User: The target is a bacterial CDGSH iron-sulfur domain-containing protein: MPTTRITVQNNGSLRVEGDFEIADAEGRVFGLAGRTRVTLCRCGQSKDKPFCDSAHKTCGFDSVVIARDLPPPAPKPAPPVASPPVAPPTA

The starting nanobody, numbered sequentially, is: DVQLVESGGGVVQPGGSLRLSCVASGYTDSDYNMGWYRQAPGKEREKVAHIGAYGSIDYADSAKGRFTISRDESKNTVYLQMNSLRPEDTAAYYCRADDDDYEGSYWGQGTLVTVSS

This is the structural model for those sequences.
């Protein structure tokens, strides 16, 4: 079983359950007050982003998601290889 | 299921104040987003104030500066303090609760506010 489950709710939020942290862009962690479940905005209309405030129920948010396999990730570039100088520059 | 009971409505003169209460019962394990709505005769129901489960607060333009929404978690109660009341605030006021894990919304039966001389 995963430590954390994120469920995409039809026409609604992302429900996050389990053992997790939520941090802002500077790495500061939100206090969750002991919650093991929160809901995150998917509709873009919450007044309390990143958290859901049920705005999806009044804004006409329409999104039904069926789980699928994602394609493989893009290949990682090879590490740079140091090249010896081919020739000295001409003056 | 969540059940909501409003109280605190009444008749008040212009410039007066009222405090509405919404007592909630039957909560599940979910957090709830709560709000106050109103409907005047012949008009559509409109949002007045909203308080999110995670502490956010939002007001309609008509309520800003005059109304204050607050929540007392120990009493499962949401309040709407209405100051500087005007005749156009006359309406039935309804409490609403939204559970993100449940389709639909829960509504109270409403409490009537009348602002007249």
């Amino acid at each position: 079983m995963p430590t954390t489950r994120i469920t995409v709710q039809n026409n609604g939020s992302l429900r996050v359950e389990g053992d997790f942290e939520i941090a802002d862009a500077e790495g500061r962690v939100f206090g969750l007050a002991g919650r093991t479940r929160v809901t995150l905005c998917r509709c873009g209309q919450s007044k309390d982003k990143p958290f859901c405030d049920s705005a999806h129920k009044t804004c006409g948010f329409d999104s039904v998601v069926i789980a699928r396999d994602l394609p493989p990730p893009a290949p990682k570039p090879a590490p740079p290889v140091a090249s010896p100088p081919v020739a000295p520059p001409t003056a | 299921d969540v059940q909501l009971v409003e109280s605190g409505g009444g008749v008040v003169q212009p410039g007066g104040s009222l405090r509405l209460s919404c007592v909630a019962s039957g909560y599940t394990d979910s957090d709830y987003n709560m709000g106050w709505y109103r409907q005047a005769p012949g008009k559509e129901r409109e949002k007045v104030a909203h308080i999110g489960a995670y502490g956010s607060i939002d007001y309609a333009d008509s309520a800003k500066g005059r109304f204050t929404i607050s929540r007392d978690e120990s009493k499962n109660t949401v309040y709407l303090q209405m100051n500087s009341l005007r005749p156009e605030d006359t309406a039935a006021y309804y409490c609403r609760a939204d559970d993100d894990d449940y389709e639909g919304s829960y509504w109270g039966q409403g409490t009537l506010v009348t602002v007249s001389s």

Reply: All structures and binding effects here are computed, and none is measured.

User: What happens to predicted binding when the binder carries D98Y/G104E?

Reply: It probably stays level, so the starting design remains the incumbent. In CDR3, Y98 still rests against target S54 and K57 but loses the salt bridge, and E104 loses glycine's backbone hydrogen bond to that lysine. A new salt bridge from binder D29 to target R37 may compensate.

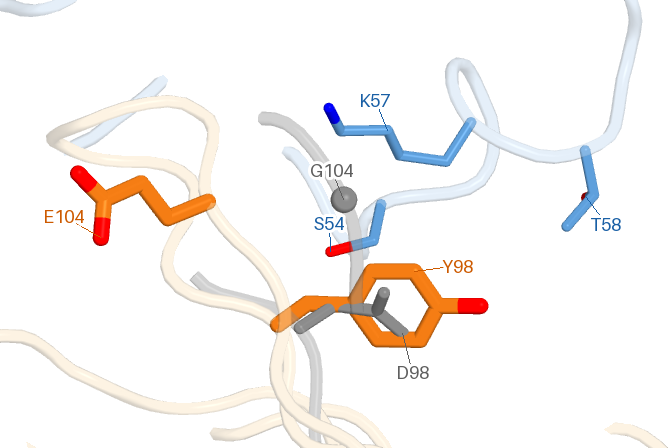
D98Y/G104E near target S54, K57 and T58, with old side chains gray, new ones orange and target residues blue. Here and below, any dashes link polar atoms that lie close in one sampled model; some don't hold up in repeat predictions, and the text doesn't count them.

User: Is the target predicted to be bound less tightly after S56Y/E103D?

Reply: No, more tightly, and this becomes the incumbent. In CDR2, serine reached only target D48, while the broader tyrosine also covers target K47. D103 in CDR3 now grazes target K57. Either mutation could be responsible.

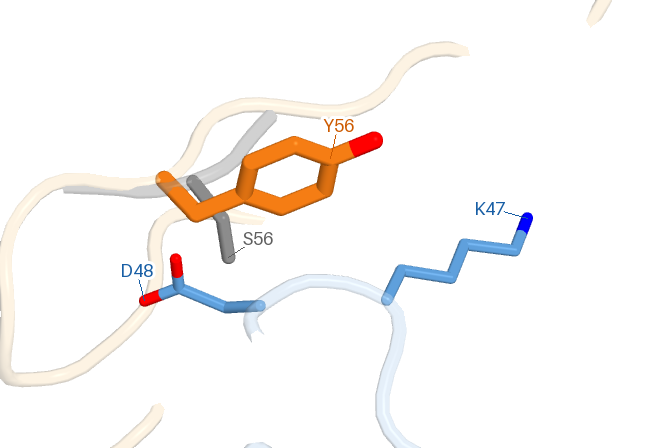
S56Y beside target K47 and D48.

User: True or false: N33Y/R96Y/D99E would boost predicted affinity.

Reply: False; predicted affinity falls, so the incumbent stays. N33 in CDR1 lay against target D53 and hydrogen-bonded to target S54, while the two CDR3 residues only brushed the target. Tyrosine may crowd position 33, but the variant has no reliable pose to check.

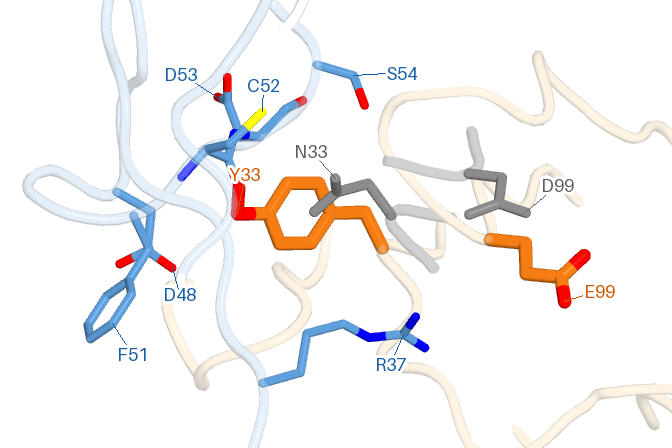
N33Y/D99E with target D48 and F51 through S54.

User: In what direction, if any, would Y56R/S105N move modelled binding?

Reply: Downward, so the step is discarded. Arginine replaces a ring lying on target K47 and D48, and might repel the lysine. Binder S105 hardly met the target. With the new pose uncertain, repulsion remains a guess.

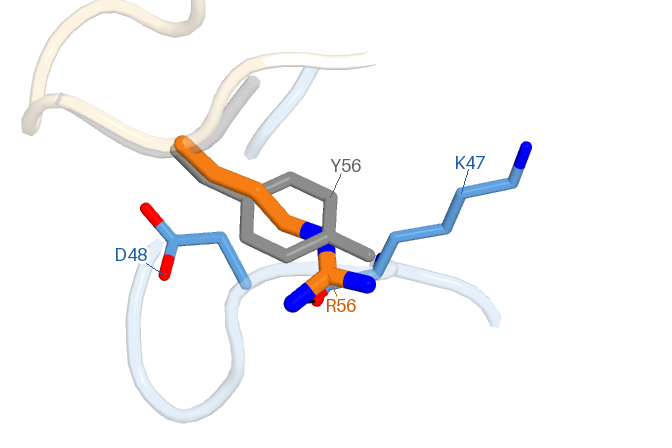
Y56R beside target K47 and D48.

User: Does predicted binding get worse or better with N33V/Y54F?

Reply: Worse, most likely, and neither mutation is kept. Valine lacks the amide that bonded to target S54. Phenylalanine in CDR2 lacks the hydroxyl of Y54, which hydrogen-bonded to target T39. No dependable pose emerges to show which matters.

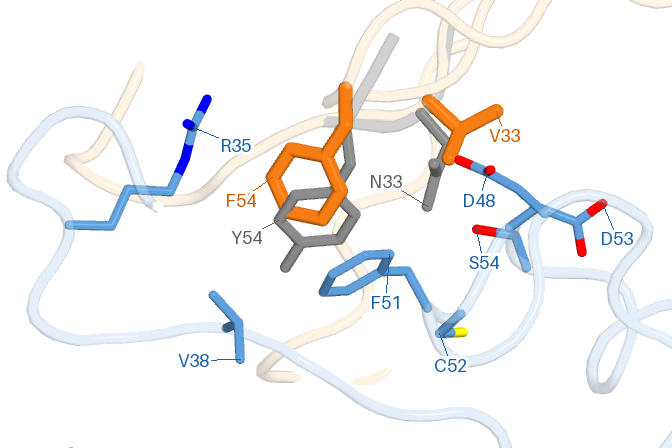
N33V/Y54F with target R35, F51, D53 and S54.

User: What is the expected effect on binding of Y54H/D58A/D100Y?

Reply: It probably deteriorates, leaving the incumbent in place. The step shrinks the ring lying on target R35, V38 and F51, and removes the acids that paired with target K47 (from binder D58) and R37 (from binder D100). The pose is too uncertain to apportion blame.

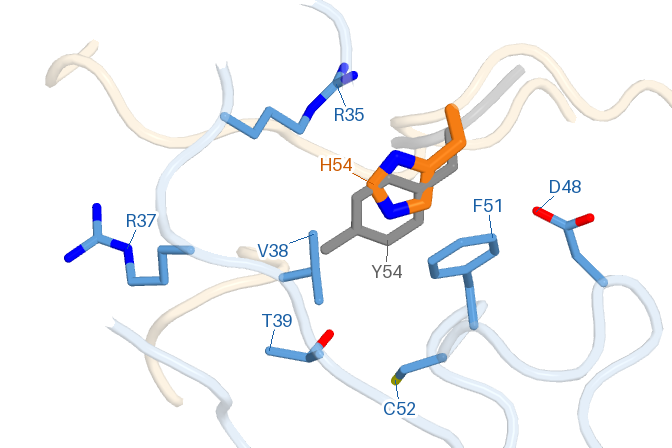
Y54H with target R35, V38, T39 and F51.

User: Should we expect a looser hold on the target after Y54T/D98S?

Reply: Yes, a far looser one is predicted, so the incumbent stands. Both side chains shrink, plausibly giving up packing on target R35 and F51 at one site and target K57 at the other. The model finds no convincing placement.

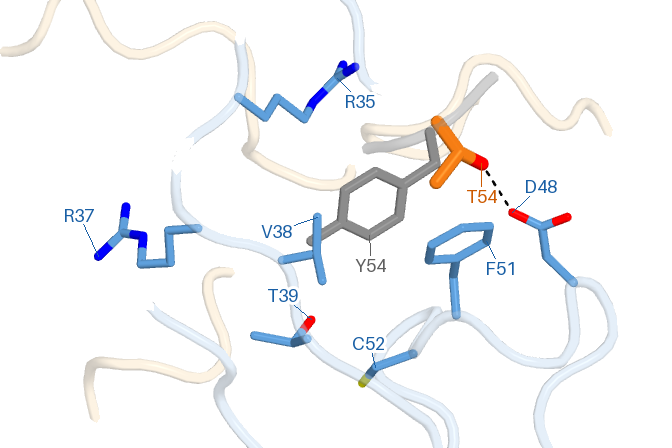
Y54T with target R35, V38, T39 and F51.

User: True or false: H50F/Y54S/D101Y would raise computed affinity.

Reply: False; computed affinity stays about level, and the incumbent holds. Binder F50 keeps histidine's contact with target D53. Serine 54 trades the ring's contacts for a hydrogen bond to target D48. In CDR3, Y101 swaps a salt bridge with target R15 for packing on target R15, R37 and T39, plus hydrogen bonds. One ring's gain may offset the other's loss.

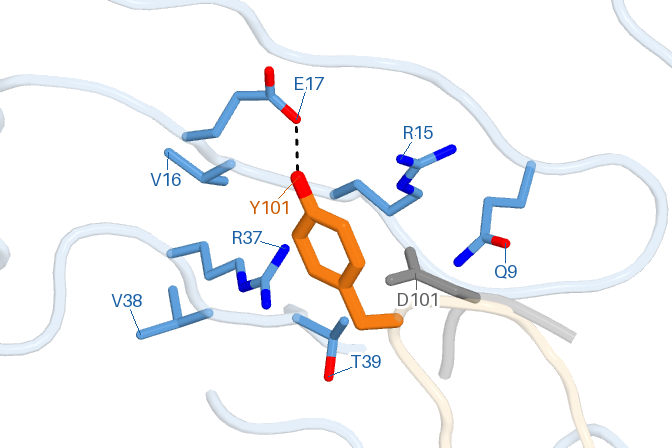
D101Y with target R15, E17, R37 and T39.

User: Which way, if any, would D98E/D103Y shift predicted binding?

Reply: Sharply downward, so both are dropped. Each aspartate sat by target K57. Lengthening one and replacing the other with an uncharged ring may disturb the fit around that lysine, though no trustworthy pose confirms it.

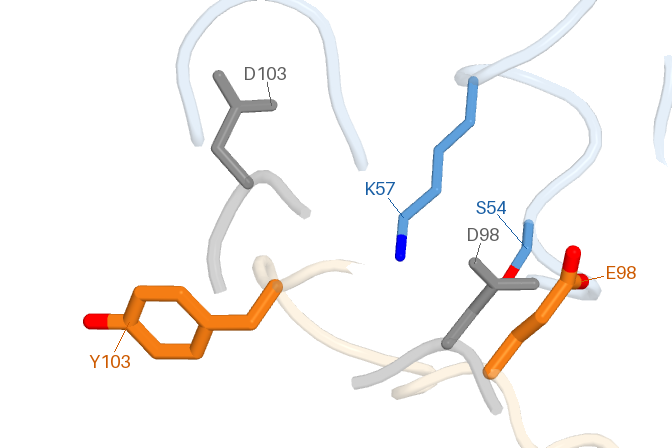
D98E/D103Y near target S54 and K57.

User: Is binding predicted to be worse or better with N33L/G104R?

Reply: Worse, most likely, and the incumbent is unchanged. Leucine cannot replace asparagine's side-chain bond to target S54, and arginine brings positive charge to where glycine's backbone bonded to target K57. Both explanations are tentative, since the pose is unresolved.

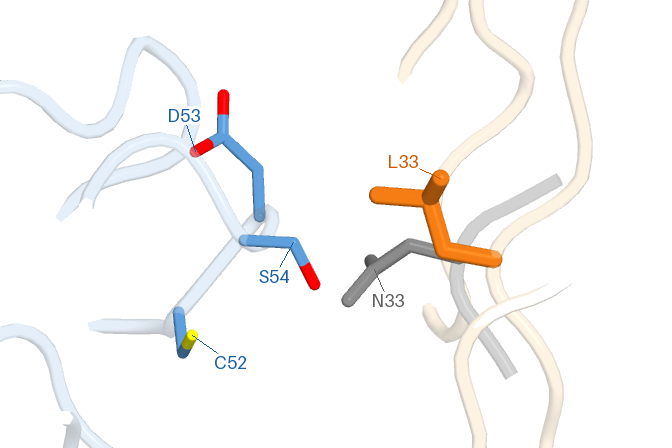
N33L beside target C52, D53 and S54.

User: How does modelled binding respond to Y32L/Y54F/D101W?

Reply: It probably improves, and all three carry forward. W101 exchanges the salt bridge with target R15 for broad packing across two target strands, R15 to E17 and R37 to T39. F54 keeps target R35 and F51 but loses V38 and the bonds to T39. Position 32 makes no steady contact before or after. Tryptophan's large flat face is the likeliest contributor, though it is not isolated.

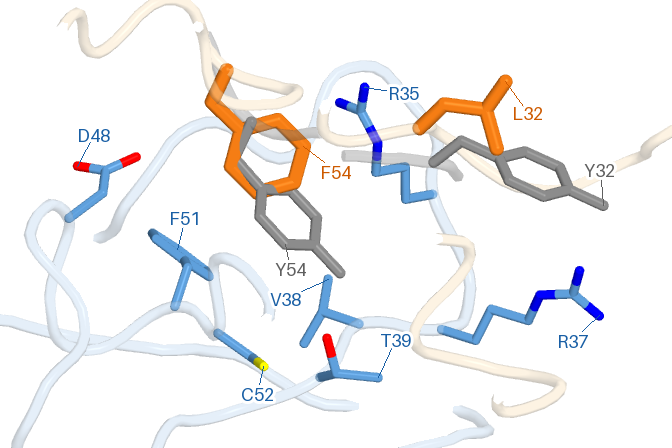
Y32L/Y54F with target R35, V38, T39 and F51.

User: Will the target be held less tightly in the predictions after Y56G/D98V?

Reply: No, more tightly, making this the incumbent. G56 gives up tyrosine's packing but forms a backbone hydrogen bond to target D48. V98 still packs on target S54 and K57, without the salt bridge. Binder framework residues Y37 and K47 now reach target T58, suggesting that the nanobody settles differently.

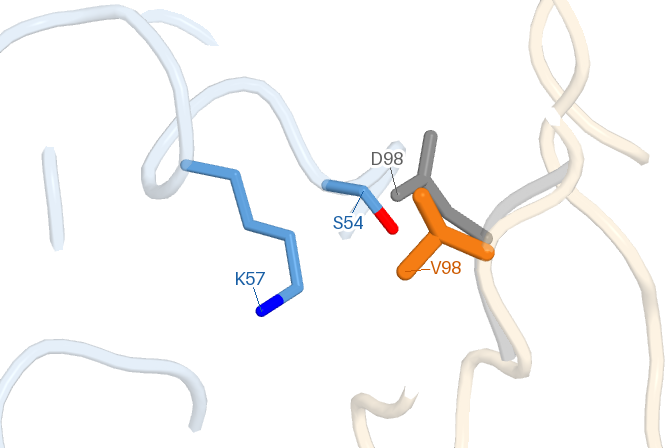
D98V beside target S54 and K57.

User: True or false: W101D/D103E is expected to boost affinity.

Reply: False; predicted affinity plunges, so the step is rejected. D101 forms salt bridges with target R15 and R37 but loses the broad strand packing. D103 had come to bond with target H56 and K57, whereas the longer glutamate only skims the lysine. Both losses probably count.

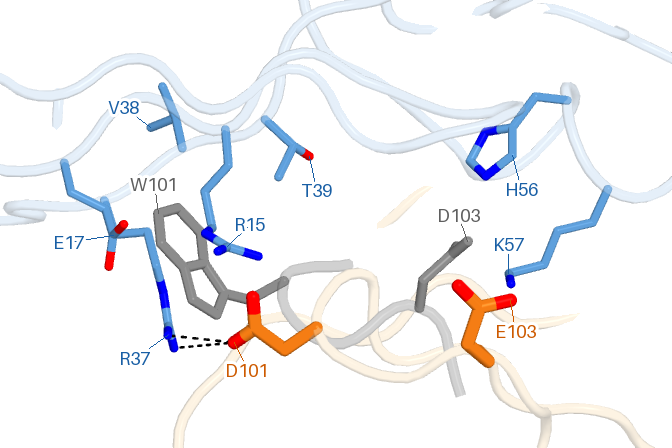
W101D/D103E with target R15, R37, H56 and K57.

User: In what direction would N33K/S105K move computed binding, if at all?

Reply: Steeply downward, and the incumbent remains. Binder K33 bonds to the backbone of target D53 but loses target S54. Binder K105 puts a positive charge near target K57, where serine made only slight contact, and probably repels it.

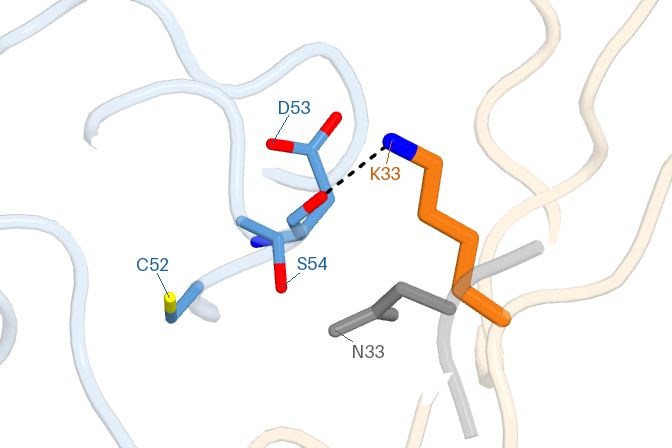
N33K beside target C52, D53 and S54.

User: Does D29S/G52Y make predicted binding worse or better?

Reply: Much worse, most likely, so neither is retained. S29 in CDR1 loses the salt bridge to target R37. Y52 in CDR2 presses on target K47, D48 and D53, which glycine at most brushed, while binder N33 loses target D53 and S54. The ring may wedge that patch apart.

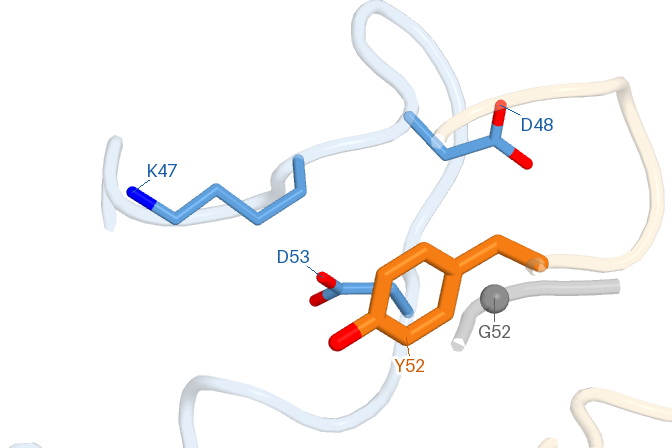
G52Y beside target K47, D48 and D53.

User: What happens to predicted binding with F54Y/W101D/D103E?

Reply: It probably deteriorates greatly, so the incumbent stays. Y54 regains target V38 and the backbone bond to target T39. However, D101 again trades packing for salt bridges, and E103 again loses the bonds to target H56 and K57. Restoring the hydroxyl does not rescue that pair.

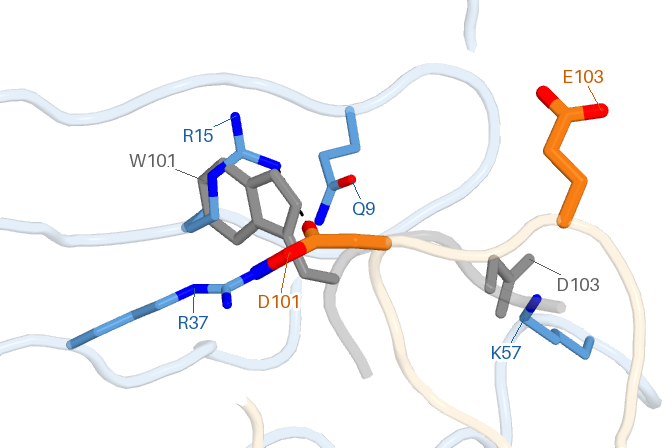
W101D/D103E near target R15, R37 and K57, with the old binder laid onto the new pose.

User: Is a weaker grip on the target predicted after N33S/D100L?

Reply: No, a tighter one, and this is the new incumbent. S33 keeps the hydrogen bond to target S54 and adds one to the backbone of target D53. L100 gives up a bond to target T39 and packs on target D53 and S54. A smaller polar residue may leave room for leucine, though their effects cannot be separated.

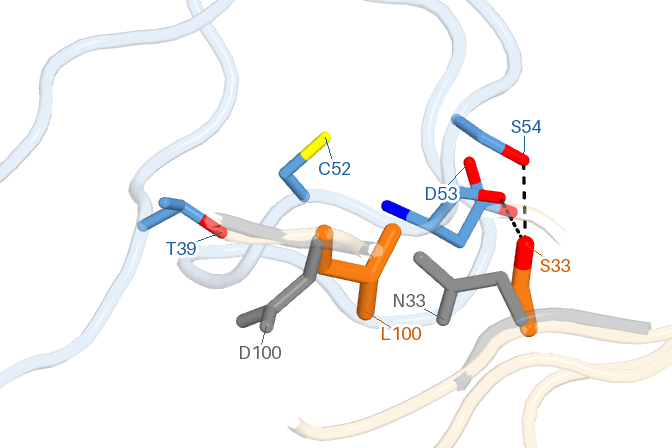
N33S/D100L with target T39, D53 and S54.

User: True or false: H50Q/G55N would lift modelled affinity.

Reply: False; modelled affinity is about level, so the incumbent is kept. In CDR2, glutamine hydrogen-bonds to target D53 and S54 much as histidine did, and position 55 still only grazes target D48.

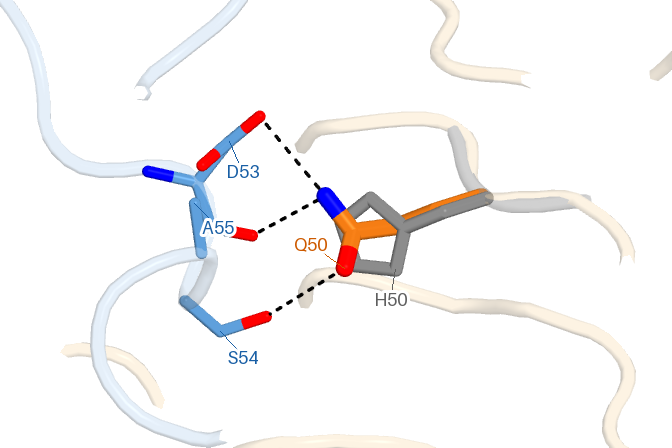
H50Q beside target D53, S54 and A55.

User: Where, if anywhere, would A53S/W101D take predicted binding?

Reply: Downward, and both are set aside. Serine keeps alanine's backbone bond to target D48. D101 gains backbone bonds and a salt bridge to target R37, but covers far less of the strands. Since binder D103 is retained here, this points more directly to the value of tryptophan.

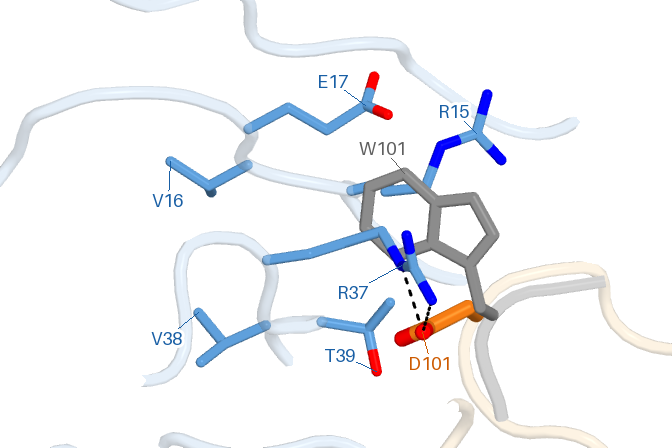
W101D with target R15 to E17 and R37 to T39.

User: Which design comes out best overall?

Reply: The incumbent from the N33S/D100L step, with a confidently modelled interface and far better predicted binding than the start: DVQLVESGGGVVQPGGSLRLSCVASGYTDSDLSMGWYRQAPGKEREKVAHIGAFGGIDYADSAKGRFTISRDESKNTVYLQMNSLRPEDTAAYYCRAVDLWYDGSYWGQGTLVTVSS

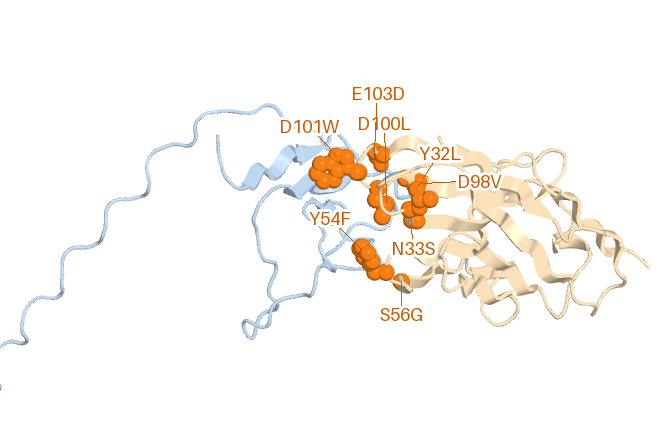
The final complex, target pale blue and binder pale orange, with side chains that differ from the start as orange spheres.

User: What does this target want from a binder?

Reply: The predictions favor a large aromatic at binder position 101, across the strands bearing target R15 and R37, and another at 54, against target R35 and F51. Around target D53 and S54, they favor a small polar residue at 33, a hydrogen-bonding one at 50, and aliphatic side chains at 98 and 100. Aspartates at 29, 31 and 103 pair with target R37, R35 and K57, respectively, while the backbone at 53, 54 and 56 bonds to target D48.

They disfavor bulky or nonpolar residues at 33, a ring at 52, added positive charge near target K47 or K57, a longer residue at 103, and trading W101 for an acid. Every step combines mutations, so these preferences remain inferences.